The target is a NIPSNAP domain-containing protein from Pseudomonadota.

Target sequence: MTTYEMRIYTLKSAEAATAYRKIWIKHIESLKAFGIVTHGVFAVASDPAKVVALVDYPEGVDPKAASDRYMASDLFKADMAGFDFAWLSSVETILLNPETFSPLR

Starting minibinder sequence: VEERIRRLFPGAPGLAREVVRELREFARVFREEGRELIDLAEHDDFVAVEFLWVALYYAESLERRSGGADRRAARRFVRFFERALDRYARLLQ

Computed backbone of the complex, before any changes:
């Protein structure tokens, strides 16, 4: 059974959020090497400083440990080249178990 | 803050204690930036590596903007967070 995670990033500005969404073009590919599939990356219509990503994790994998391993990797480091991490104001995560009737399951 | 940092590093309690100590010292020297980092640790779902990257970039920014004793202090924090990242990344292998 696949575990989904919604990651809600708040950046210091709309410009930082735009830069971060461009990083996610690279993250979509690099996450695959860790078995993590991206189902969507979103701007938040009511808050231009926010970015939302919906991912899933391989069965039996702890999402927190997988995220740590990915973020410690050379692939992640390369994706983040030129991005100022001090622009990242907060991260909220929500783990999701899909319903059997859900289009994403 | 100490409890939150401990939860970030569940397999590395020694590293967690060092991070708490360094964050407190960071906040003593660079009051505003240190409070921001502590607030992030207390209120967010960062994973450990992500938090350490943010802390490193705060310290690097301060090193570039500071002179004298403040620059030397910022450089010490840069070295600490670089080593903490490296140590924790090795533990994750």
């Amino acid at each position: 059974m696949t575990t989904y995670e919604m990651r809600i990033y708040t950046l210091k500005s709309a410009e930082a959020a735009t830069a971060y969404r461009k990083i996610w073009i690279k993250h979509i590919e690099s996450l695959k090497a860790f078995g993590i599939v991206t189902h969507g990356v979103f701007a938040v219509a009511s808050d231009p400083a926010k970015v939302v990503a919906l991912v899933d994790y391989p069965e039996g994998v702890d999402p927190k440990a997988a995220s740590d391993r990915y973020m410690a990797s050379d692939l992640f480091k390369a994706d983040m080249a030129g991005f100022d991490f001090a622009w990242l104001s907060s991260v909220e995560t929500i783990l999701l178990n899909p319903e059997t009737f859900s289009p994403l399951r | 803050v100490e409890e939150r940092i401990r939860r970030l590093f569940p397999g590395a309690p020694g590293l967690a204690r060092e991070v708490v100590r360094e964050l407190r010292e960071f906040a003593r020297v660079f009051r505003e930036e240190g409070r921001e980092l502590i607030d992030l640790a207390e209120h967010d779902d960062f994973v450990a590596v992500e938090f350490l990257w943010v802390a490193l970039y705060y310290a690097e920014s301060l090193e570039r903007r500071s002179g004298g004793a403040d620059r030397r202090a910022a450089r010490r924090f840069v070295r600490f967070f670089e080593r903490a990242l490296d140590r924790y990344a090795r533990l994750l292998q």

Every structure and binding outcome described here is computed, and none comes from a laboratory measurement.

The first candidate carries Ala89→Leu in the binder's fifth helix, and predicted binding is far weaker. The alanine only grazes target Ala72, and with leucine the binder cannot be placed reliably. The larger side chain may not fit, though there are no dependable contacts to confirm this. The starting design remains the reference, the best design so far, on which each candidate is built.

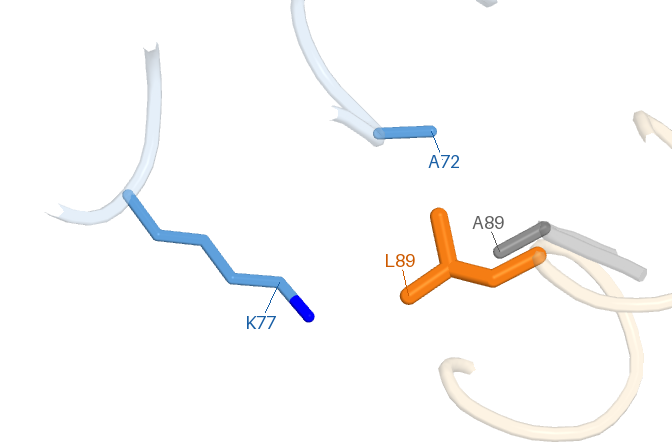
Binder Ala89→Leu near target Ala72 and Lys77, with the old side chain gray, the new one orange and target residues blue. Throughout, dashed lines are the polar contacts of just the one model drawn; the text counts only contacts that most of the models share.

With Asp44→Ser, in the loop before the binder's fourth helix, the modelled interface improves greatly. Both side chains rest against target Ser90, but serine lacks the aspartate's hydrogen bond to the backbone of target Val91. Binder Asp45 also loses a hydrogen bond to target Thr93. These losses do not explain the gain. The Ser44 design becomes the reference.

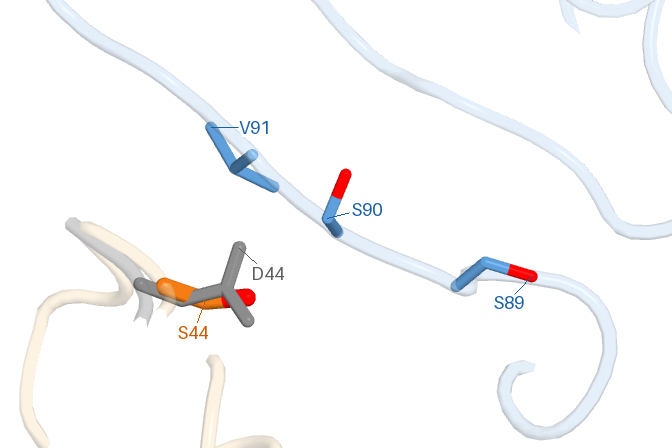
Binder Asp44→Ser beside target Ser89, Ser90 and Val91.

Glu50→Pro, in the fourth helix, makes predicted binding much weaker. Proline still touches target Met71 but cannot form the glutamate's salt bridge with target Arg7. Binder Val47 also parts from that methionine, and binder Tyr58 loses its hydrogen bond to target Lys12. The missing charge pair is a likely cause, and proline, which has no backbone NH, may also strain the helix.

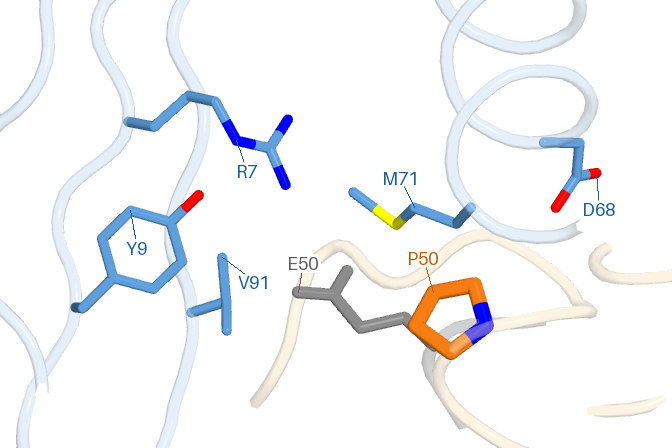
Binder Glu50→Pro with target Arg7, Tyr9 and Met71.

The swap Ala48→Lys, at the start of the fourth helix, causes the modelled interface to deteriorate sharply. Alanine hydrogen-bonds through its backbone to target Asp68. Lysine might seem a natural partner for that acid, yet this candidate has no trustworthy bound arrangement from which to read a cause.

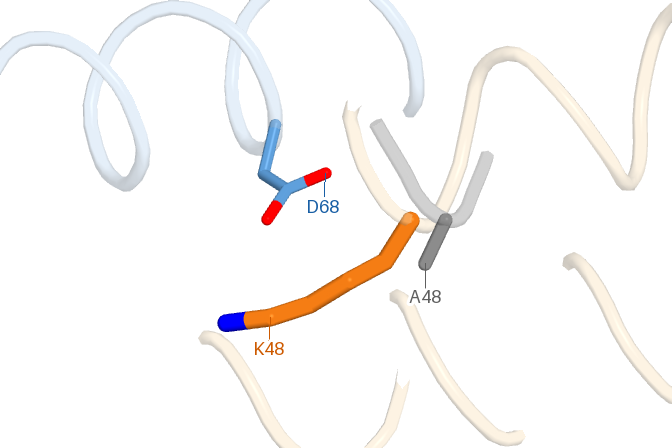
Binder Ala48→Lys next to target Asp68.

At the same position, Ala48→Asn gives far weaker predicted binding. Asparagine keeps the backbone bond to target Asp68 and adds further hydrogen bonding and packing there. Binder Ser44 and Trp53 gain contacts with target Val91 and Met71 respectively, while binder Tyr57 leaves target Asp84. The added contacts bring no net benefit, perhaps because asparagine favors a helical shape less than alanine does.

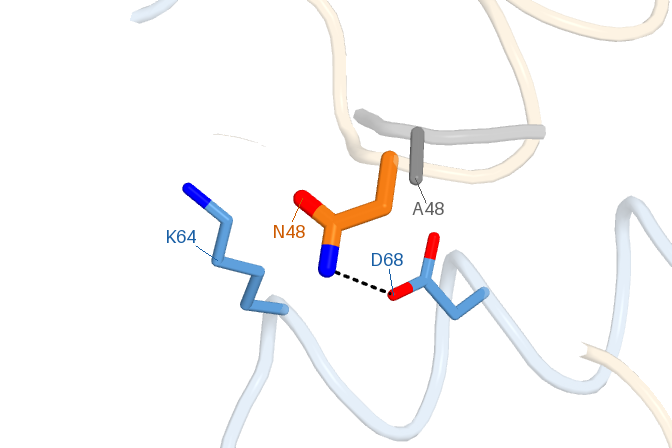
Binder Ala48→Asn near target Lys64 and Asp68.

Pairing Asp45→Tyr in the loop with Tyr57→Ile in the fourth helix makes the modelled interface much worse. Binder Tyr45 retains the backbone pairing with target Val91 and contact with target Thr93, but loses the hydrogen bond to that threonine's backbone and the contact with target Glu92. Binder Ile57 meets target Asp84 and Phe85, as the tyrosine did. A looser hold on the target strand is a plausible cause, although the two swaps cannot be separated.

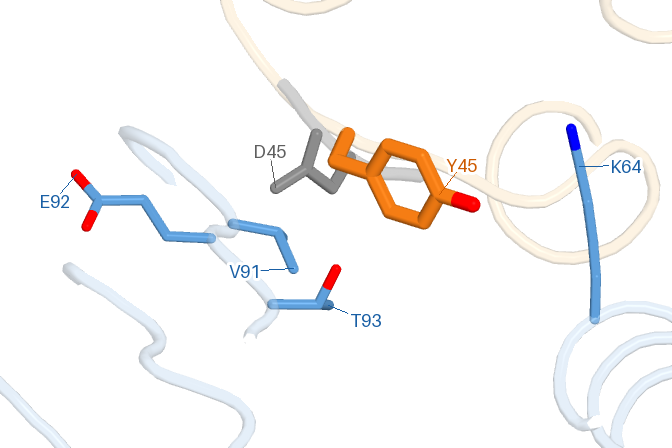
Binder Asp45→Tyr alongside target Val91, Glu92 and Thr93.

Predicted binding is weaker with Ala48→Tyr. The ring reaches target Glu5, Arg7, Lys64, Ser67, Asp68 and Met71, and the new residue hydrogen-bonds to that glutamate. However, the backbone bond to target Asp68 disappears, as does binder Val47's contact there. The bulky ring seems to win its broad footprint by disturbing how the start of the helix sits.

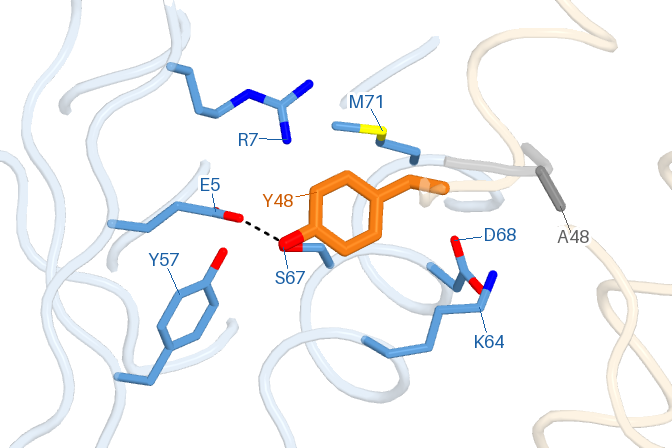
Binder Ala48→Tyr, with the old binder overlaid on the new pose, among target Glu5, Arg7, Asp68 and Met71.

When the loop swap Asp45→Ile accompanies Glu50→Pro, the modelled interface deteriorates severely. In the reference, these binder positions hold the target strand from Val91 to Thr93 and pair with target Arg7. The candidate has no reliable docked position. Because the proline is very damaging alone, this says little about isoleucine.

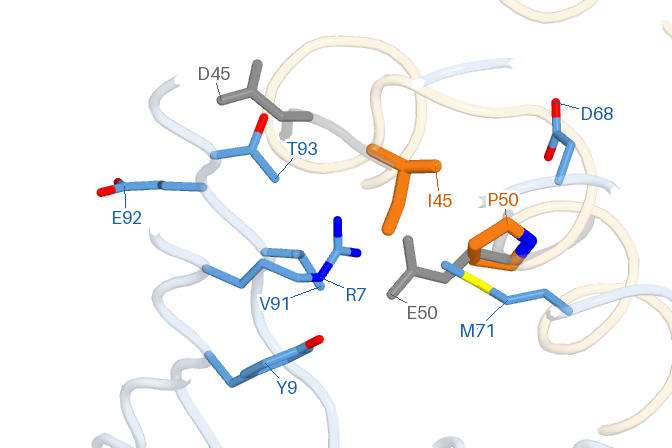
Binder Asp45→Ile and Glu50→Pro with target Arg7, Met71, Val91 and Thr93.

Tyr57→Glu and Tyr58→Arg, neighbors in the fourth helix, leave predicted binding about the same. Binder Glu57 touches target Phe85 and Ala86 but puts a negative charge near target Asp84. Binder Arg58 stays against target Ala86 without the tyrosine's hydrogen bond to target Lys12. Neither aromatic ring appears essential in this combination, and the Ser44 design remains the reference.

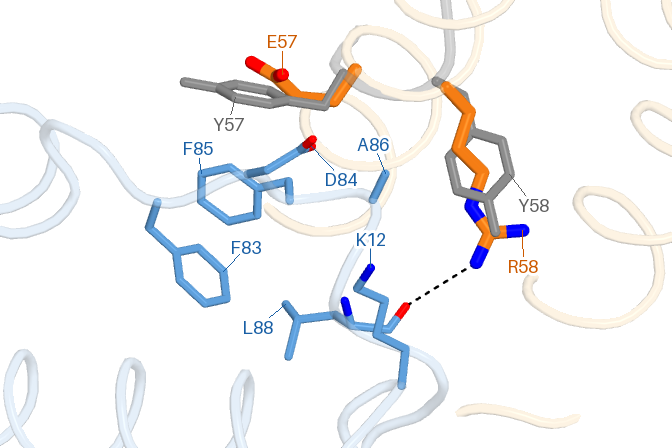
Binder Tyr57→Glu and Tyr58→Arg near target Lys12, Asp84, Phe85 and Ala86.

A candidate combining Val49→Arg and Tyr58→Arg, both in the fourth helix, is predicted to bind far more weakly. Binder Arg49 keeps the valine's backbone bond to target Asp68 and its contacts with target Asp68, Met71 and Ala72. Binder Arg58 bonds to the backbone of target Leu88, while binder Trp53 loses target Lys77. Since Arg58 is tolerated in the previous pair, suspicion falls on placing a long, charged chain against methionine and alanine, but Arg49 is not tested alone.

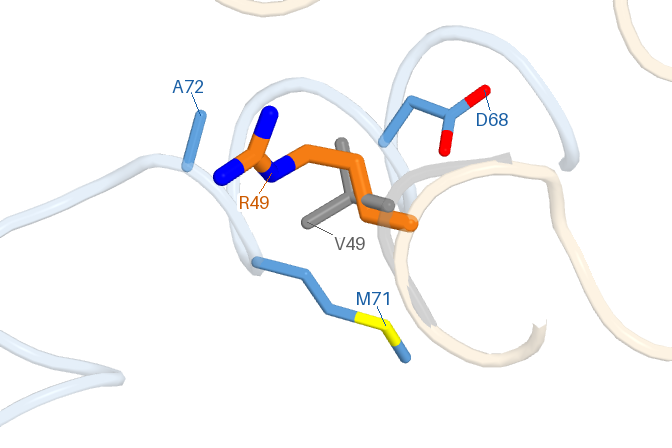
Binder Val49→Arg facing target Asp68, Met71 and Ala72.

With Leu40→Lys in the third helix and Val47→Arg in the loop, the modelled interface is about as good as before. Binder Lys40 replaces packing against target Ser89 with hydrogen bonds to the target backbone at Leu88 and Ser89. Binder Arg47 gains a salt bridge with target Glu5, but leaves target Asp68 and approaches the positive target Arg7. Gains and penalties may cancel, and neither swap is kept.

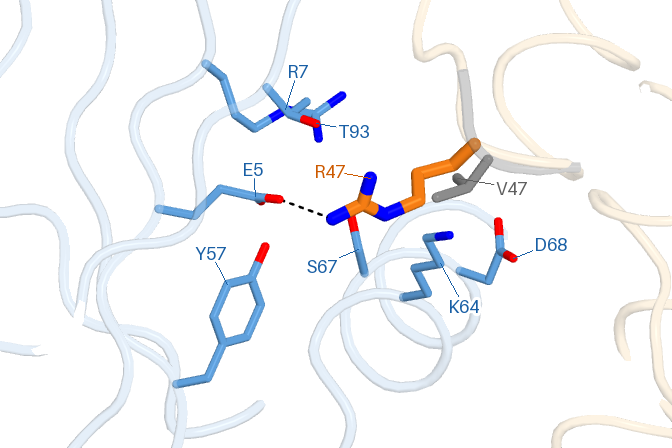
Binder Val47→Arg among target Glu5, Arg7, Lys64 and Ser67.

Phe46→Tyr in the loop, together with Leu92→Phe in the fifth helix, weakens predicted binding greatly. Binder Tyr46 keeps contact with target Val91 but loses target Leu88, while binder Phe92 meets target Asp68 and Arg69 just as leucine does. Either a hydroxyl beside nonpolar residues or a rigid ring against the target helix could be costly, and the contacts do not settle which.

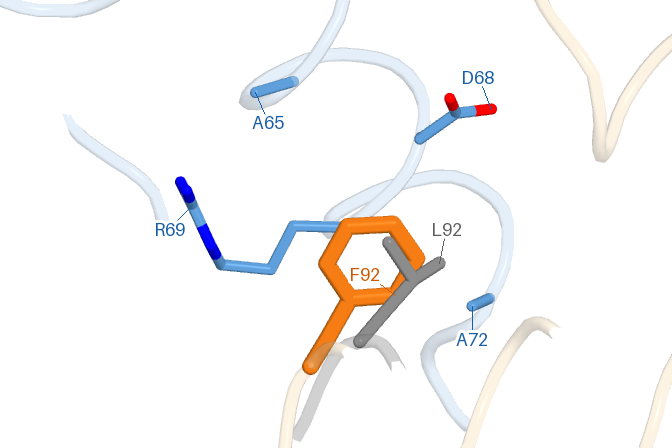
Binder Leu92→Phe beside target Ala65, Asp68, Arg69 and Ala72.

Arg4→Ala in the first helix, together with Phe46→Val in the loop, strengthens predicted binding. Position 4 has no persistent target contact in either form. Binder Val46 still touches target Val91 and gives up target Leu88, which binder Val54 now reaches. Binder Ser44 also settles against target Val91, while binder Leu40 leaves target Ser89. A smaller nonpolar residue may let its neighbors fit better, though an indirect effect of Ala4 is possible. Both swaps join Ser44 in the new reference.

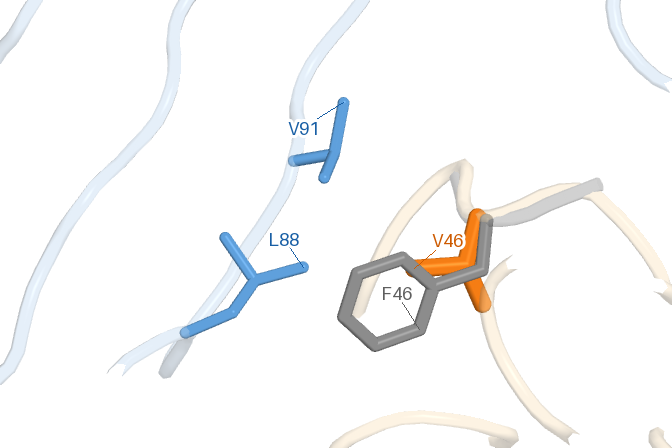
Binder Phe46→Val with target Leu88 and Val91.

On this background, Ala48→Lys makes the modelled interface deteriorate heavily. This time the contacts can be read: lysine keeps the backbone bond to target Asp68 and adds packing and a salt bridge with it. They do not explain the loss. Every replacement tried here fares worse than alanine, suggesting that a small, helix-favoring residue suits this spot more than extra side-chain contacts do.

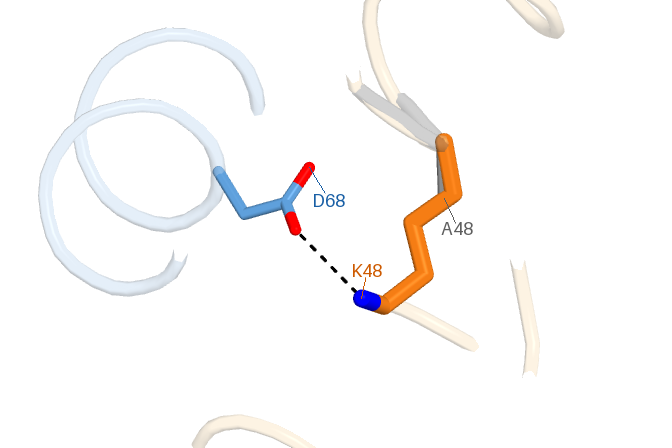
Binder Ala48→Lys shown with target Asp68.

Tyr57→Gly removes a side chain from the fourth helix, and the modelled interface improves. The tyrosine lies against target Asp84 and Phe85, whereas glycine only brushes that area. Binder Arg64 now forms a salt bridge with target Asp84, although binder Ser44 loses contact with target Ser90 and Val91, and binder Glu50 with target Leu88. Removing the ring may give the arginine access to the acid. Gly57 is carried into the reference.

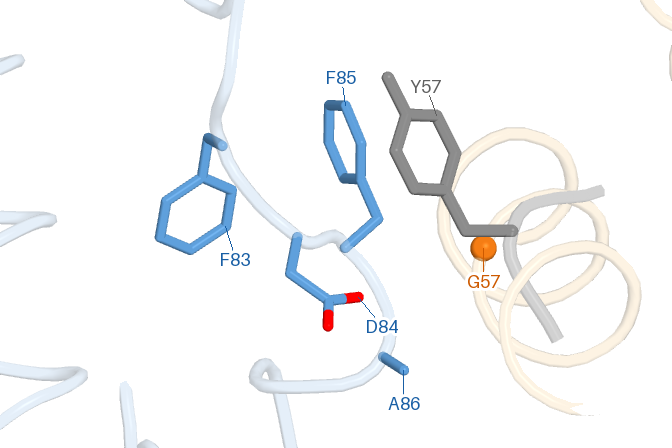
Binder Tyr57→Gly near target Asp84, Phe85 and Ala86.

The fourth-helix swaps Glu50→Asp and Arg64→Tyr yield weaker predicted binding. Binder Asp50 still touches target Met71 but loses the salt bridge to target Arg7, probably because it is one carbon shorter. Binder Tyr64 makes no lasting target contact, so the bridge to target Asp84 goes too. Either loss could contribute, and the reference stands.

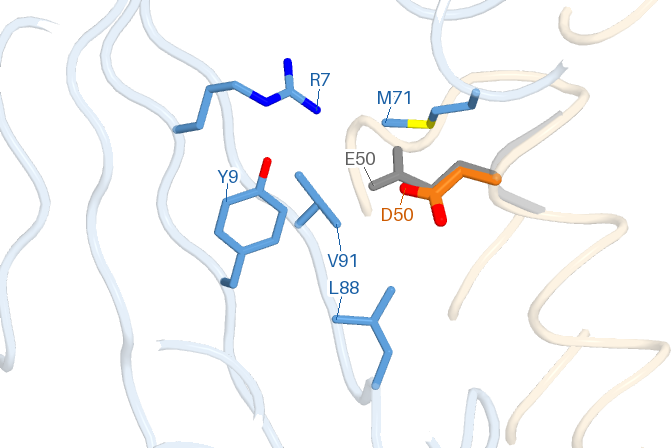
Binder Glu50→Asp with target Arg7, Tyr9 and Met71.

The best design overall carries Arg4→Ala, Asp44→Ser, Phe46→Val and Tyr57→Gly. Its interface is modelled with confidence, and its predicted binding is far stronger than that of the start.

Final sequence: VEEAIRRLFPGAPGLAREVVRELREFARVFREEGRELIDLAEHSDVVAVEFLWVALGYAESLERRSGGADRRAARRFVRFFERALDRYARLLQ

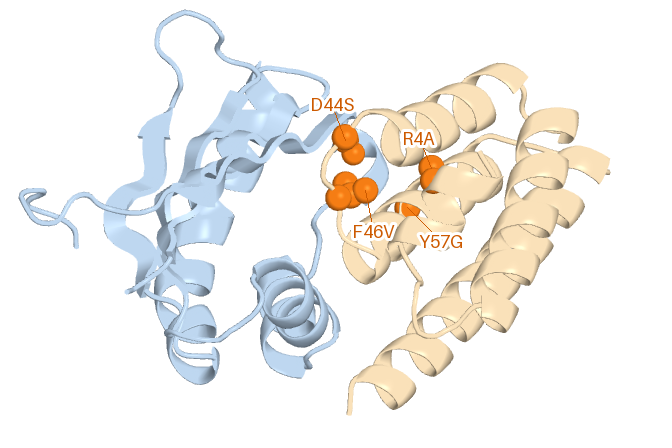
The whole final complex, with the target pale blue, the binder pale orange and side chains that differ from the start as orange spheres.

The predictions favor a binder that holds both the target strand at Val91 to Thr93 and the target helix around Asp68. Along the strand, they prefer serine at binder position 44, aspartate at 45 and a compact valine at 46, the last tested only alongside Ala4. Against the helix, binder Ala48 and Val49 offer backbone hydrogen bonds to target Asp68, flanked by the nonpolar Val47 and Leu92 of the binder. Binder Trp53 covers target Phe76, Lys77 and Phe85, and binder Val54 meets target Leu88, though neither binder position is varied.

The favored design also matches charges, with binder Glu50 opposite target Arg7, binder Arg64 opposite target Asp84 and binder Glu36 opposite target Lys12. Glycine at binder position 57 appears to leave room for the Arg64 pairing. The predictions argue against lysine, asparagine or tyrosine at binder position 48, proline at 50 and leucine at 89. Less certainly, because the evidence comes from paired swaps, they discourage bulky replacements for binder Asp45, arginine at 49, Tyr46 combined with Phe92, and Asp50 combined with Tyr64.